# Mutational analysis of a nanobody designed against CutA

The target was the bacterial cation tolerance protein CutA.

Target sequence: MEDQAIVVLVTAPDMETGREIGRILVEKKLAACANVISPVNSLFTWEGKINDEQEVLLIIKSRLSIFQDRLLPAILELHPYQVPEVLALPVLVGNPAYLEWIAESTAGEL

Starting nanobody, numbered sequentially along the chain: QVQLQESGGGLVQAGGSLRLSCAVSGIDITDYLNYWYRQAPGKQRELVAIISRSGYTFYADSAKGRFTISRDNTKNTVYLQMDNLKPEDTAVYYCNARDSGEAYWGQGTQVTVSS

Co-folded model of the target and the binder:
Amino acid sequence: MEDQAIVVLVTAPDMETGREIGRILVEKKLAACANVISPVNSLFTWEGKINDEQEVLLIIKSRLSIFQDRLLPAILELHPYQVPEVLALPVLVGNPAYLEWIAESTAGEL
Amino acid sequence: QVQLQESGGGLVQAGGSLRLSCAVSGIDITDYLNYWYRQAPGKQRELVAIISRSGYTFYADSAKGRFTISRDNTKNTVYLQMDNLKPEDTAVYYCNARDSGEAYWGQGTQVTVSS
């Protein structure tokens, strides 16, 4: 259970911010990989109005066992939003070699 | 009006040091992530360093061990101490502050490192 591979979804205001976050997470071995996808249109209600913001989406590959105490705090420190979107999803099944690579790439550094 | 004003650039010999300052008015720097970027002629702008709201610092590989980002909250100023400078550090250096709704840029300060 603690070594469960996860995909973490994070929105960021622009490509530069998204790439910076992704790079740092990979360098610190908090993520095996971070995809940065642009454009993303974020539609939401705020103060009674529909907002339509152009953002980017990070798809971060990591492990559940390091999410709460290491990965999430690092994302929060690096993210310009005070309450950023950070959602972890379990990987139900996957390519075994890729899943092993996620575990290896996020192991060892504390 | 929000203003970010860099200073401290100039010409320096390889191996030397410079301290860049980013004086900020119109916002409180502790509410923002603060960044230093640089851009050499003909190249894309690249990140140099970040200081988070809580004071944690992050560095690009090219800056690690030689550069130190810091801030003085009472002066509302962000610094970049640059030591052991190399010709490849020659660039215009920009400070930047970001939060959920705003990104503010300075005008840049030139750093030139001669061999």

All structures and outcomes described here were computed, not measured, and may not reflect real binding.

## Step 1

The binder received p.Tyr56Trp and p.Phe58Tyr in CDR2. Tyr56 had rested on target Glu77, and Phe58 on target Ile24, Lys28 and Leu78. The variant was predicted to be a stronger binder than the starting design and became the baseline.

Trp56 spanned target Lys28, Glu77 and Leu78, while Tyr58 stayed against Ile24 and Lys28 and hydrogen-bonded to Glu27. A like-charge approach between binder Asp61 and target Glu27 also disappeared. The broader ring and added hydroxyl probably suited these helices, although their contributions were not separated.

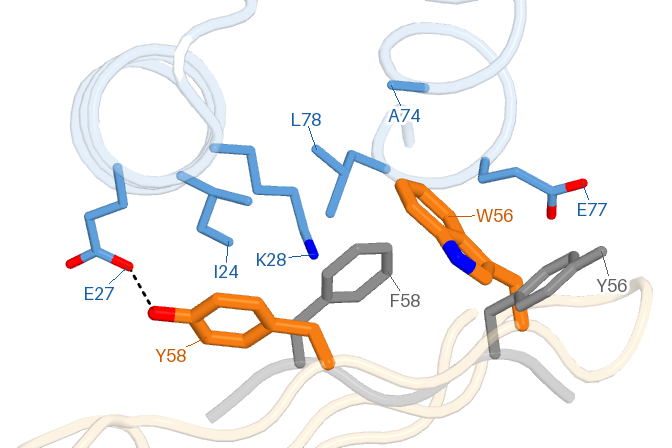
Binder mutations p.Tyr56Trp and p.Phe58Tyr (old side chains gray, new orange) with target Ile24, Glu27, Lys28, Glu77 and Leu78 (blue). Dashes in these pictures mark polar contacts in a single prediction; a bond that most other predictions lack is treated as absent in the text.

## Step 2

In CDR3, p.Asp99Gln and p.Gly101Lys were introduced. Asp99 had only grazed target Pro80, and Gly101 had made no lasting contact. In the model, the variant engaged the target more strongly than the baseline did, and both mutations were kept.

Lys101 formed a salt bridge with target Glu53 and a hydrogen bond to the Gln54 backbone, whereas Gln99 remained peripheral. This attachment to an acidic strand plausibly outweighed the loss of bonds from binder Arg53 to the target backbone at Pro80 and Tyr81.

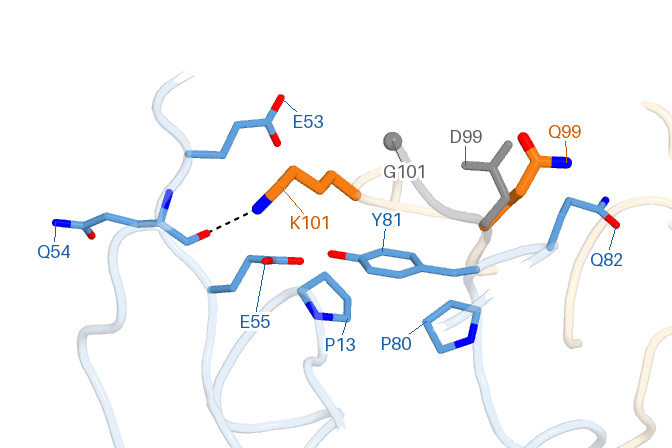
Mutations p.Asp99Gln and p.Gly101Lys with target Glu53, Gln54, Pro80 and Gln82.

## Step 3

This step combined p.Leu33Phe, p.Arg53Gln and p.Tyr58Asn. Leu33, in CDR1, had lain against target Leu78 and Pro80, Arg53 had bonded to the target His79 backbone, and Tyr58 had contacted target Ile24 and Glu27. Once mutated, the binder was expected to grip far more loosely than the baseline, which was retained.

The variant could not be placed reliably, so no contacts were available to explain the result.

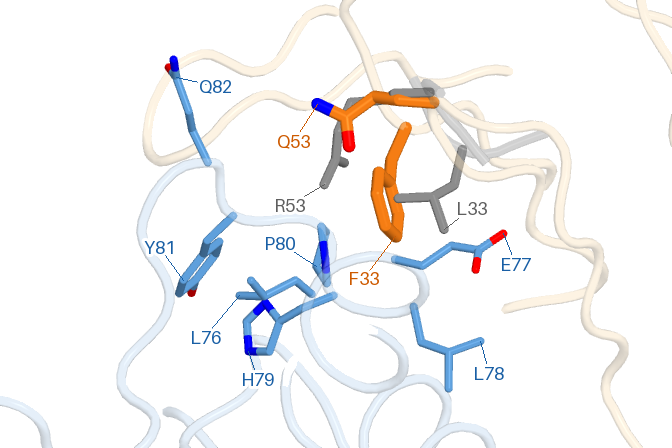
Mutations p.Leu33Phe and p.Arg53Gln with target Leu78, His79 and Pro80.

## Step 4

Two histidines were introduced, p.Leu33His and p.Arg98His. Leu33 had touched target Leu78 and Pro80, while Arg98, in CDR3, had formed salt bridges with target Glu16 and Glu20 and a hydrogen bond with Thr17. The pair was expected to lower affinity greatly and was discarded.

No dependable binding geometry emerged. Histidine, more polar than leucine and mostly uncharged, may have suited neither the nonpolar patch nor the acidic helix.

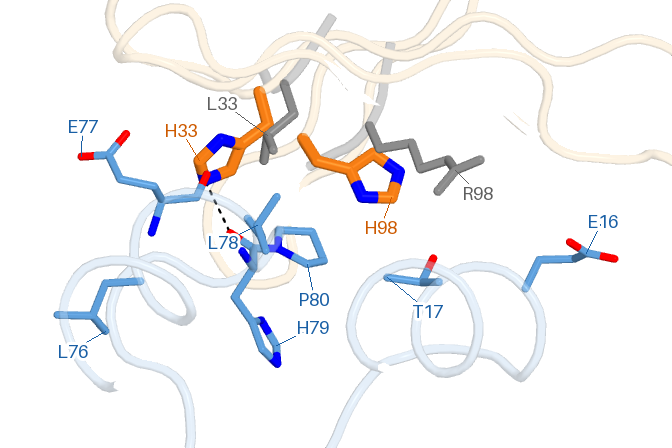
Mutations p.Leu33His and p.Arg98His with target Glu16, Thr17, Leu78 and Pro80.

## Step 5

Mutations p.Tyr58Gln and p.Arg98Met replaced the ring contacting target Ile24 and Glu27 and the arginine holding target Glu16, Thr17 and Glu20. The predicted outcome was a large loss of affinity, and the baseline stood.

Gln58 still touched Ile24 but lost the Glu27 bond, and Met98 lay against target Pro13 and Pro80. Added nonpolar contact apparently could not replace the salt bridges and hydrogen bonds.

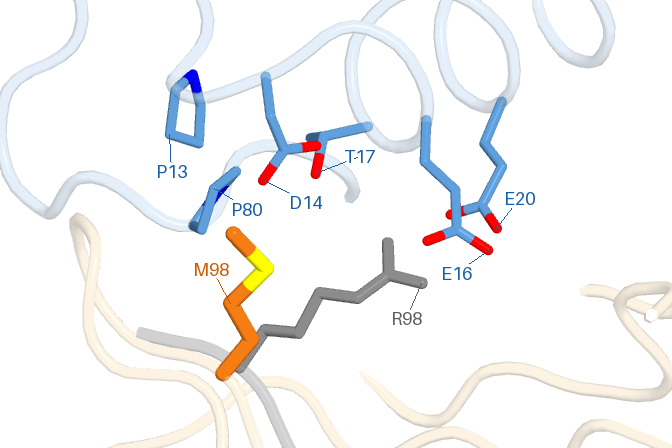
Mutation p.Arg98Met with target Pro13, Glu16, Glu20 and Pro80.

## Step 6

CDR3 received p.Gln99Arg, p.Ser100Glu and p.Ala103Ser. Gln99 had brushed target Pro80 and Gln82, Ser100 had shared a backbone-to-backbone hydrogen bond with Pro80, and Ala103 had lacked a stable partner. Computed affinity increased relative to the baseline, and all three mutations were carried forward.

Glu100 kept the Pro80 bond, lay against target Tyr81 and hydrogen-bonded to the Gln82 backbone. Binder Leu33 also gained contact with target His79. Arg99 and Ser103 made little or no contact, so Glu100 seemed the likeliest contributor, though it was not tested alone.

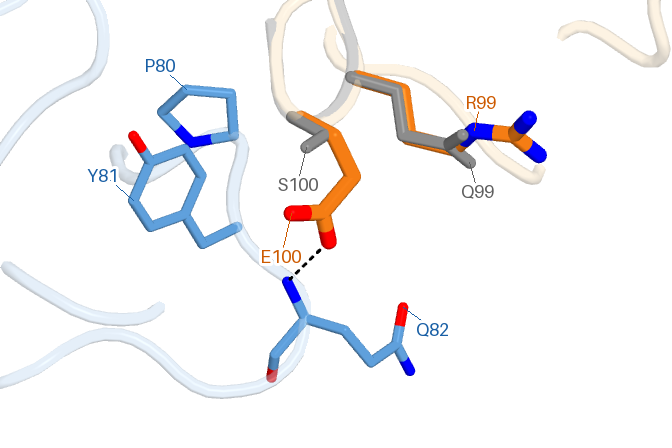
Mutations p.Gln99Arg and p.Ser100Glu with target Pro80, Tyr81 and Gln82.

## Step 7

The mutations were p.Tyr35Leu and p.Lys101Val. Tyr35, in CDR1, had skimmed target Glu20 and Leu78, and Lys101 had engaged target Pro13, Glu53 and Gln54. The variant was modelled as a weaker binder than the baseline and was not kept.

Leu35 only grazed Glu20, and Val101 only Pro13. Valine's short, neutral side chain could supply neither the salt bridge nor the hydrogen bond, which probably contributed to the decline.

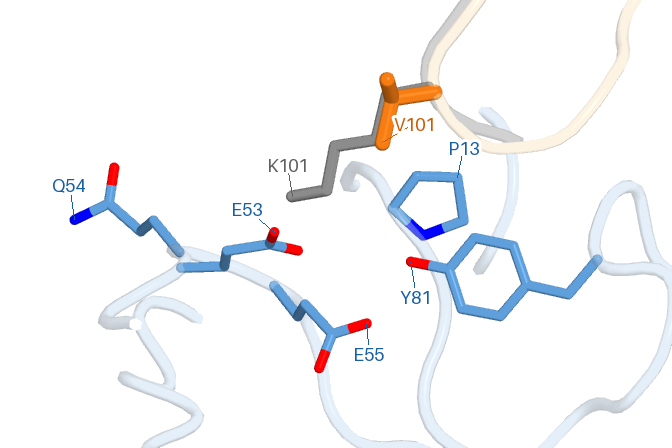
Mutation p.Lys101Val with target Pro13, Glu53 and Gln54.

## Step 8

Here p.Leu33Pro was paired with p.Ile50Phe. Leu33 had covered target Leu78, His79 and Pro80, while Ile50, in CDR2, had scarcely reached target Ile24 and Leu78. In the prediction, the variant engaged the target far less strongly than the baseline did, and it was set aside.

Phe50 settled against Ile24 and Leu78, but Pro33 retained only Pro80. Proline's shorter reach or constrained backbone may have cost more than the new ring supplied.

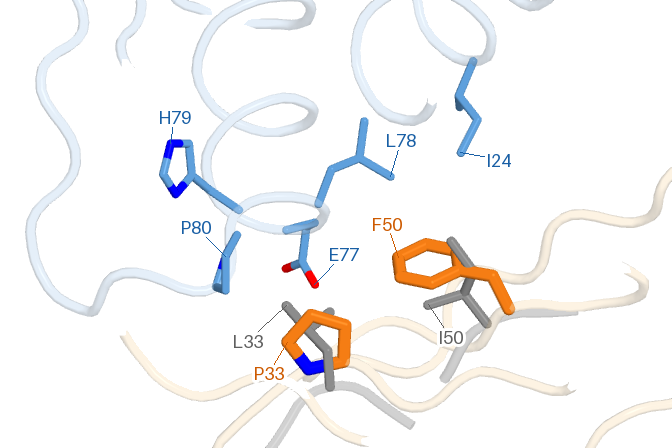
Mutations p.Leu33Pro and p.Ile50Phe with target Ile24, Leu78, His79 and Pro80.

## Step 9

This variant carried p.Leu33Met, p.Arg53Tyr and p.Arg98His. The original residues had contacted, respectively, target Leu78 through Pro80, the His79 backbone, and Glu16 and Glu20. With these changes, the binder was predicted to hold the target much more loosely, leaving the baseline in place.

None of the new residues maintained target contact. Binder Ser52 also stopped resting on target Glu77, and binder Lys101 lost its bonds to Glu53 and Gln54, suggesting that the whole nanobody had shifted.

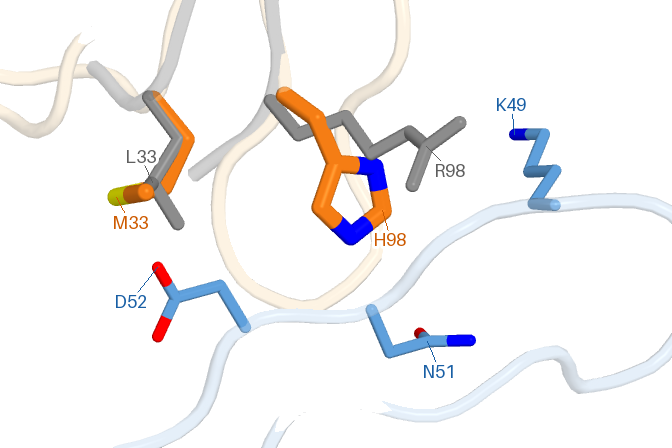
Mutations p.Leu33Met and p.Arg98His with target Lys49, Asn51 and Asp52, the earlier binder superimposed on the new pose.

## Step 10

Mutations p.Leu33Asn, p.Tyr58Asp and p.Arg99Ile were made together. Leu33 had covered target Leu78 through Pro80, Tyr58 had contacted target Ile24, Glu27 and Lys28, and Arg99 had brushed Pro80. The combination was expected to lower affinity sharply and was dropped.

Asn33 hydrogen-bonded to the target Glu77 backbone, Asp58 formed a salt bridge with Lys28, and Ile99 stayed marginal. The polar links were probably poor compensation for lost nonpolar packing.

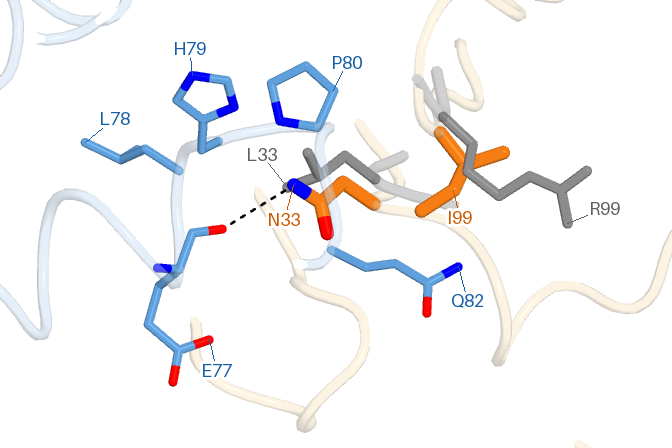
Mutations p.Leu33Asn and p.Arg99Ile with target Glu77, Leu78, Pro80 and Gln82.

## Step 11

The binder received p.Ser54Glu and p.Lys101Val. Ser54, in CDR2, had hydrogen-bonded to target Glu77, and Lys101 had held target Pro13, Glu53 and Gln54. A large loss of affinity was predicted, and neither mutation was adopted.

Both new side chains made only glancing contacts. The loss exceeded that of step 7, which shared p.Lys101Val, perhaps because Glu54 both removed a hydrogen bond and brought negative charge near Glu77.

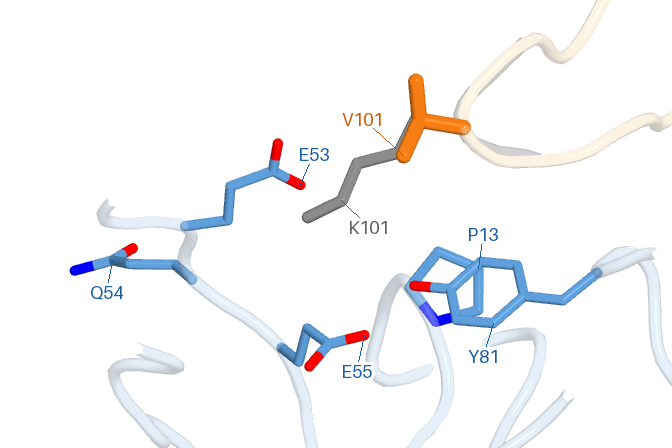
Mutation p.Lys101Val with target Pro13, Glu53, Gln54 and Tyr81.

## Step 12

Mutations p.Ser54Leu and p.Arg98Lys replaced the serine bonded to target Glu77 and the arginine bridging target Glu16 and Glu20. Modelled affinity decreased relative to the baseline, which was retained.

Leu54 merely grazed Glu77. Lys98 paired with Glu16 and bonded to target Thr17 but lost Glu20. Arginine's broad guanidinium group may span both carboxylates better than an amine can, although the missing serine hydroxyl could also have mattered.

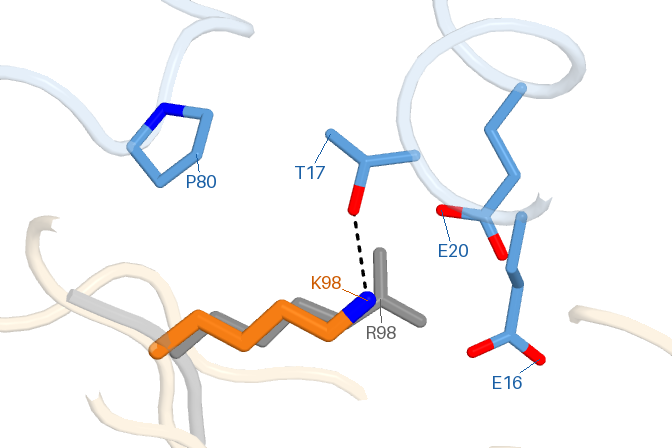
Mutation p.Arg98Lys with target Glu16, Thr17 and Glu20.

## Step 13

This step paired p.Arg53Gly with p.Glu100Val. Arg53 had bonded to the target His79 backbone, and Glu100 had engaged target Pro80, Tyr81 and Gln82. The variant was predicted to be a much weaker binder than the baseline and was discarded.

Its placement was too uncertain to assign contacts. Both original residues had held the same target loop, so changing them together may have released it.

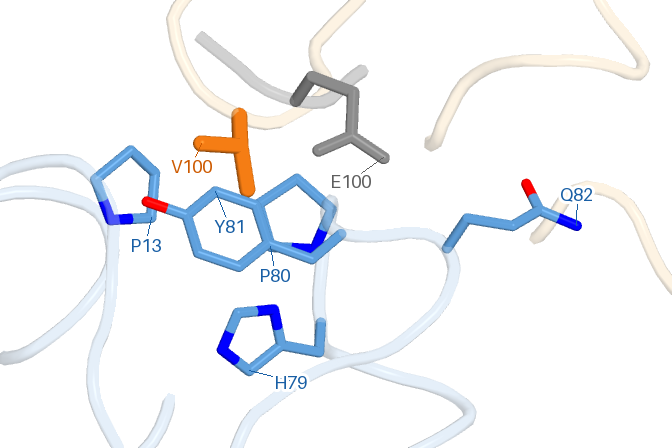
Mutation p.Glu100Val with target Pro80, Tyr81 and Gln82, the variant superimposed on the baseline pose.

## Step 14

The mutations were p.Leu33Ile, p.Trp56Asn and p.Tyr58Pro. Leu33 had covered target Leu78 through Pro80, while the two rings had together contacted target Ile24, Glu27, Lys28, Glu77 and Leu78. As modelled, the variant engaged the target far less strongly than the baseline did and was not kept.

Ile33 preserved leucine's contacts. Asn56 hydrogen-bonded to Glu77, but Pro58 hardly reached Ile24 and Leu78. Loss of the aromatic surface was the likeliest cause, possibly compounded by backbone strain from proline.

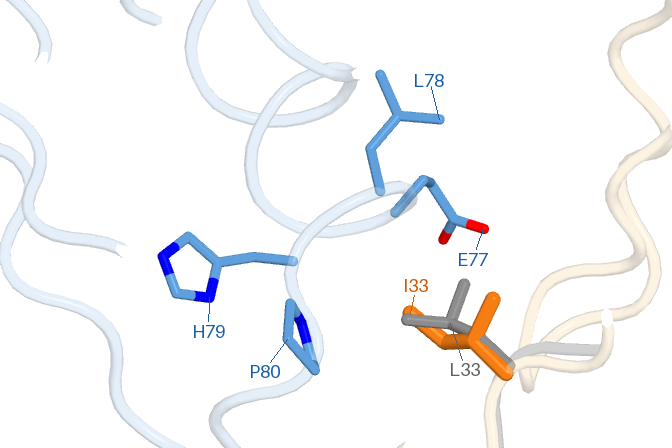
Mutation p.Leu33Ile with target Leu78, His79 and Pro80.

## Step 15

Two arginines were introduced, p.Tyr35Arg and p.Glu100Arg. Tyr35 had lightly touched target Glu20 and Leu78, and Glu100 had held target Pro80 through Gln82. Once mutated, the binder was expected to grip far more loosely, and the baseline stood.

Arg35 formed a salt bridge with Glu20, and binder Arg98 gained one with target Asp14. However, Arg100 lacked the Gln82 bond, and binder Leu33, Tyr37 and Trp56 lost packing against target His79, Glu20 and Lys28, respectively. The added charge pairs seemingly came at the expense of overall fit.

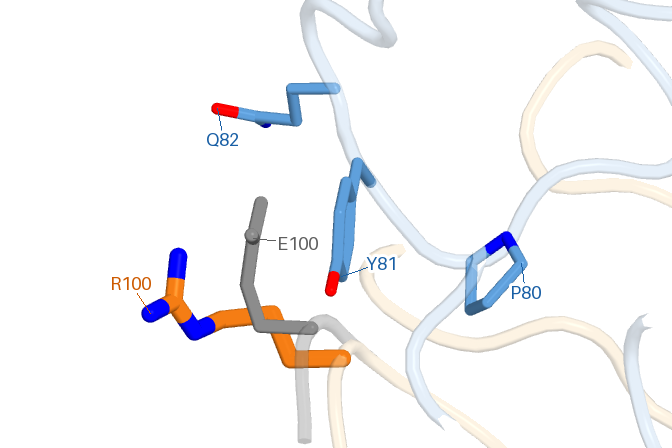
Mutation p.Glu100Arg with target Pro80, Tyr81 and Gln82.

## Step 16

Mutations p.Arg53Phe and p.Glu100Val replaced the residues holding the target His79 backbone and target Pro80 through Gln82. Together they were expected to lower affinity greatly, and they were not adopted.

Phe53 leaned on Pro80 without bonding to His79. Val100 kept the Pro80 bond and Tyr81 contact but lost Gln82, and binder Leu33 lost target Leu78. Nonpolar side chains appeared to be poor substitutes for hydrogen bonds to this loop's backbone.

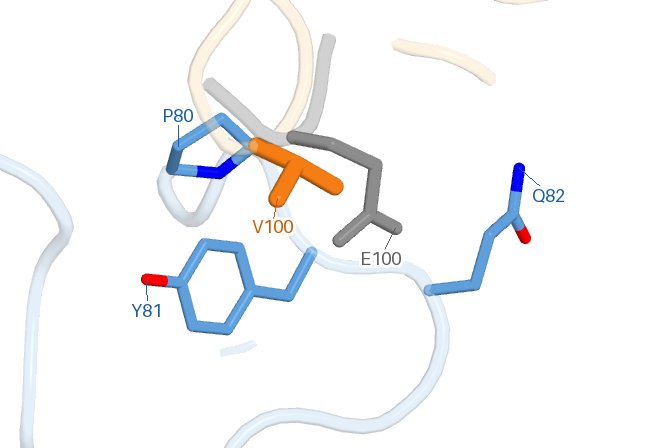
Mutation p.Glu100Val with target Pro80, Tyr81 and Gln82.

## Step 17

Here p.Ile50Met accompanied p.Glu100Trp. Ile50 had skimmed target Ile24 and Leu78, and Glu100 had engaged target Pro80 through Gln82. The predicted outcome was a loss of affinity, so the baseline was unchanged.

Met50 gained contact with Leu78 as binder Leu33 lost it. Trp100 retained Pro80 and Tyr81 but not the Gln82 bond. The variant had apparently just exchanged one packing contact for another while giving up a hydrogen bond.

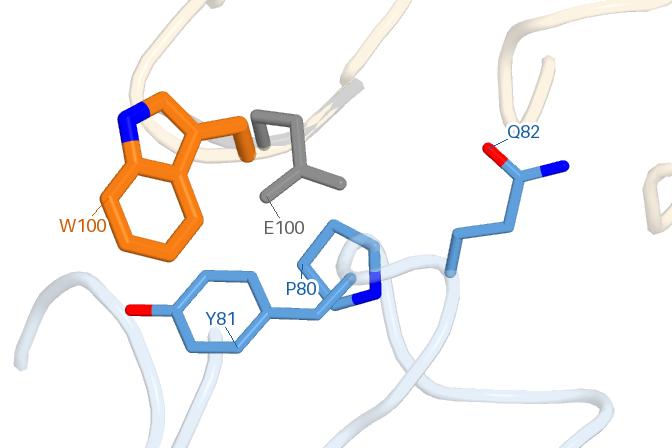
Mutation p.Glu100Trp with target Pro80, Tyr81 and Gln82.

## Step 18

This variant combined p.Ser52Lys, p.Arg53Tyr and p.Glu100Phe. Ser52 had nestled against and hydrogen-bonded to target Glu77, while Arg53 and Glu100 had held target His79 through Gln82. Computed affinity decreased steeply relative to the baseline, and the variant was discarded.

No reliable complex was obtained, leaving the cause uncertain. Crowding at binder position 52 and lost hydrogen bonds to the target loop were both plausible.

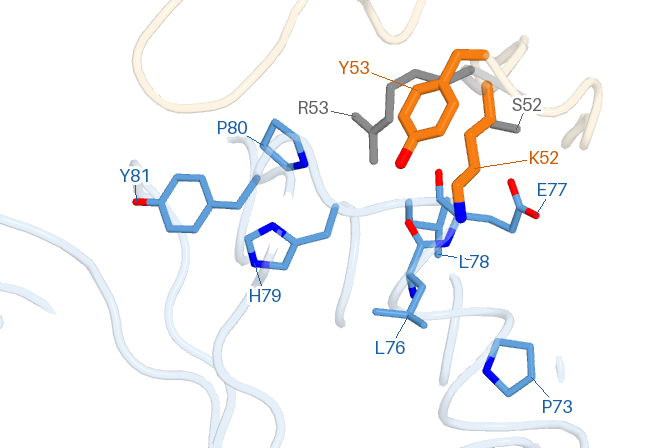
Mutations p.Ser52Lys and p.Arg53Tyr with target Glu77, His79 and Pro80, the variant superimposed on the baseline pose.

## Final design and predicted preferences

The best design arose in step 6 and differed from the start by p.Tyr56Trp, p.Phe58Tyr, p.Asp99Arg, p.Ser100Glu, p.Gly101Lys and p.Ala103Ser. It was predicted to bind far more strongly than the starting nanobody, and its interface was modelled with confidence.

Final sequence: QVQLQESGGGLVQAGGSLRLSCAVSGIDITDYLNYWYRQAPGKQRELVAIISRSGWTYYADSAKGRFTISRDNTKNTVYLQMDNLKPEDTAVYYCNARREKESYWGQGTQVTVSS

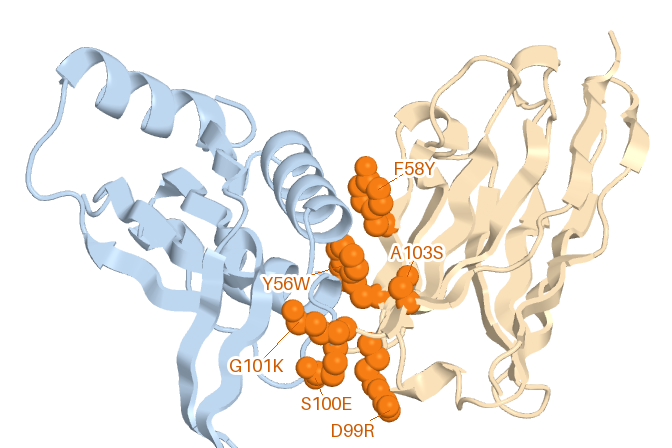
The final complex, with the target pale blue, the binder pale orange and side chains that differ from the start as orange spheres.

Because mutations were always combined, preferences at single positions remained inferences. The predictions favored positive side chains that reached particular target glutamates: binder Arg98 at Glu16 and Glu20, and Lys101 at Glu53. The unmutated framework residues Tyr37 and Arg45 also engaged target Glu20 and Glu16, respectively.

For packing, they favored an aliphatic binder Leu33 against target Leu78 through Pro80, and aromatic Trp56 and Tyr58 across the helices bearing Ile24, Lys28 and Leu78, with the tyrosine hydroxyl reaching Glu27. For hydrogen bonding, they favored small serines at binder positions 52 and 54 beside target Glu77, and binder Arg53 and Glu100 along the target backbone from His79 to Gln82.

The predictions disfavored variants that exchanged the packing residues for polar ones or proline, removed the charge at binder position 98 or 101, enlarged the serines, or made positions 53 and 100 nonpolar. A new salt bridge did not raise predicted affinity when established packing was lost alongside it.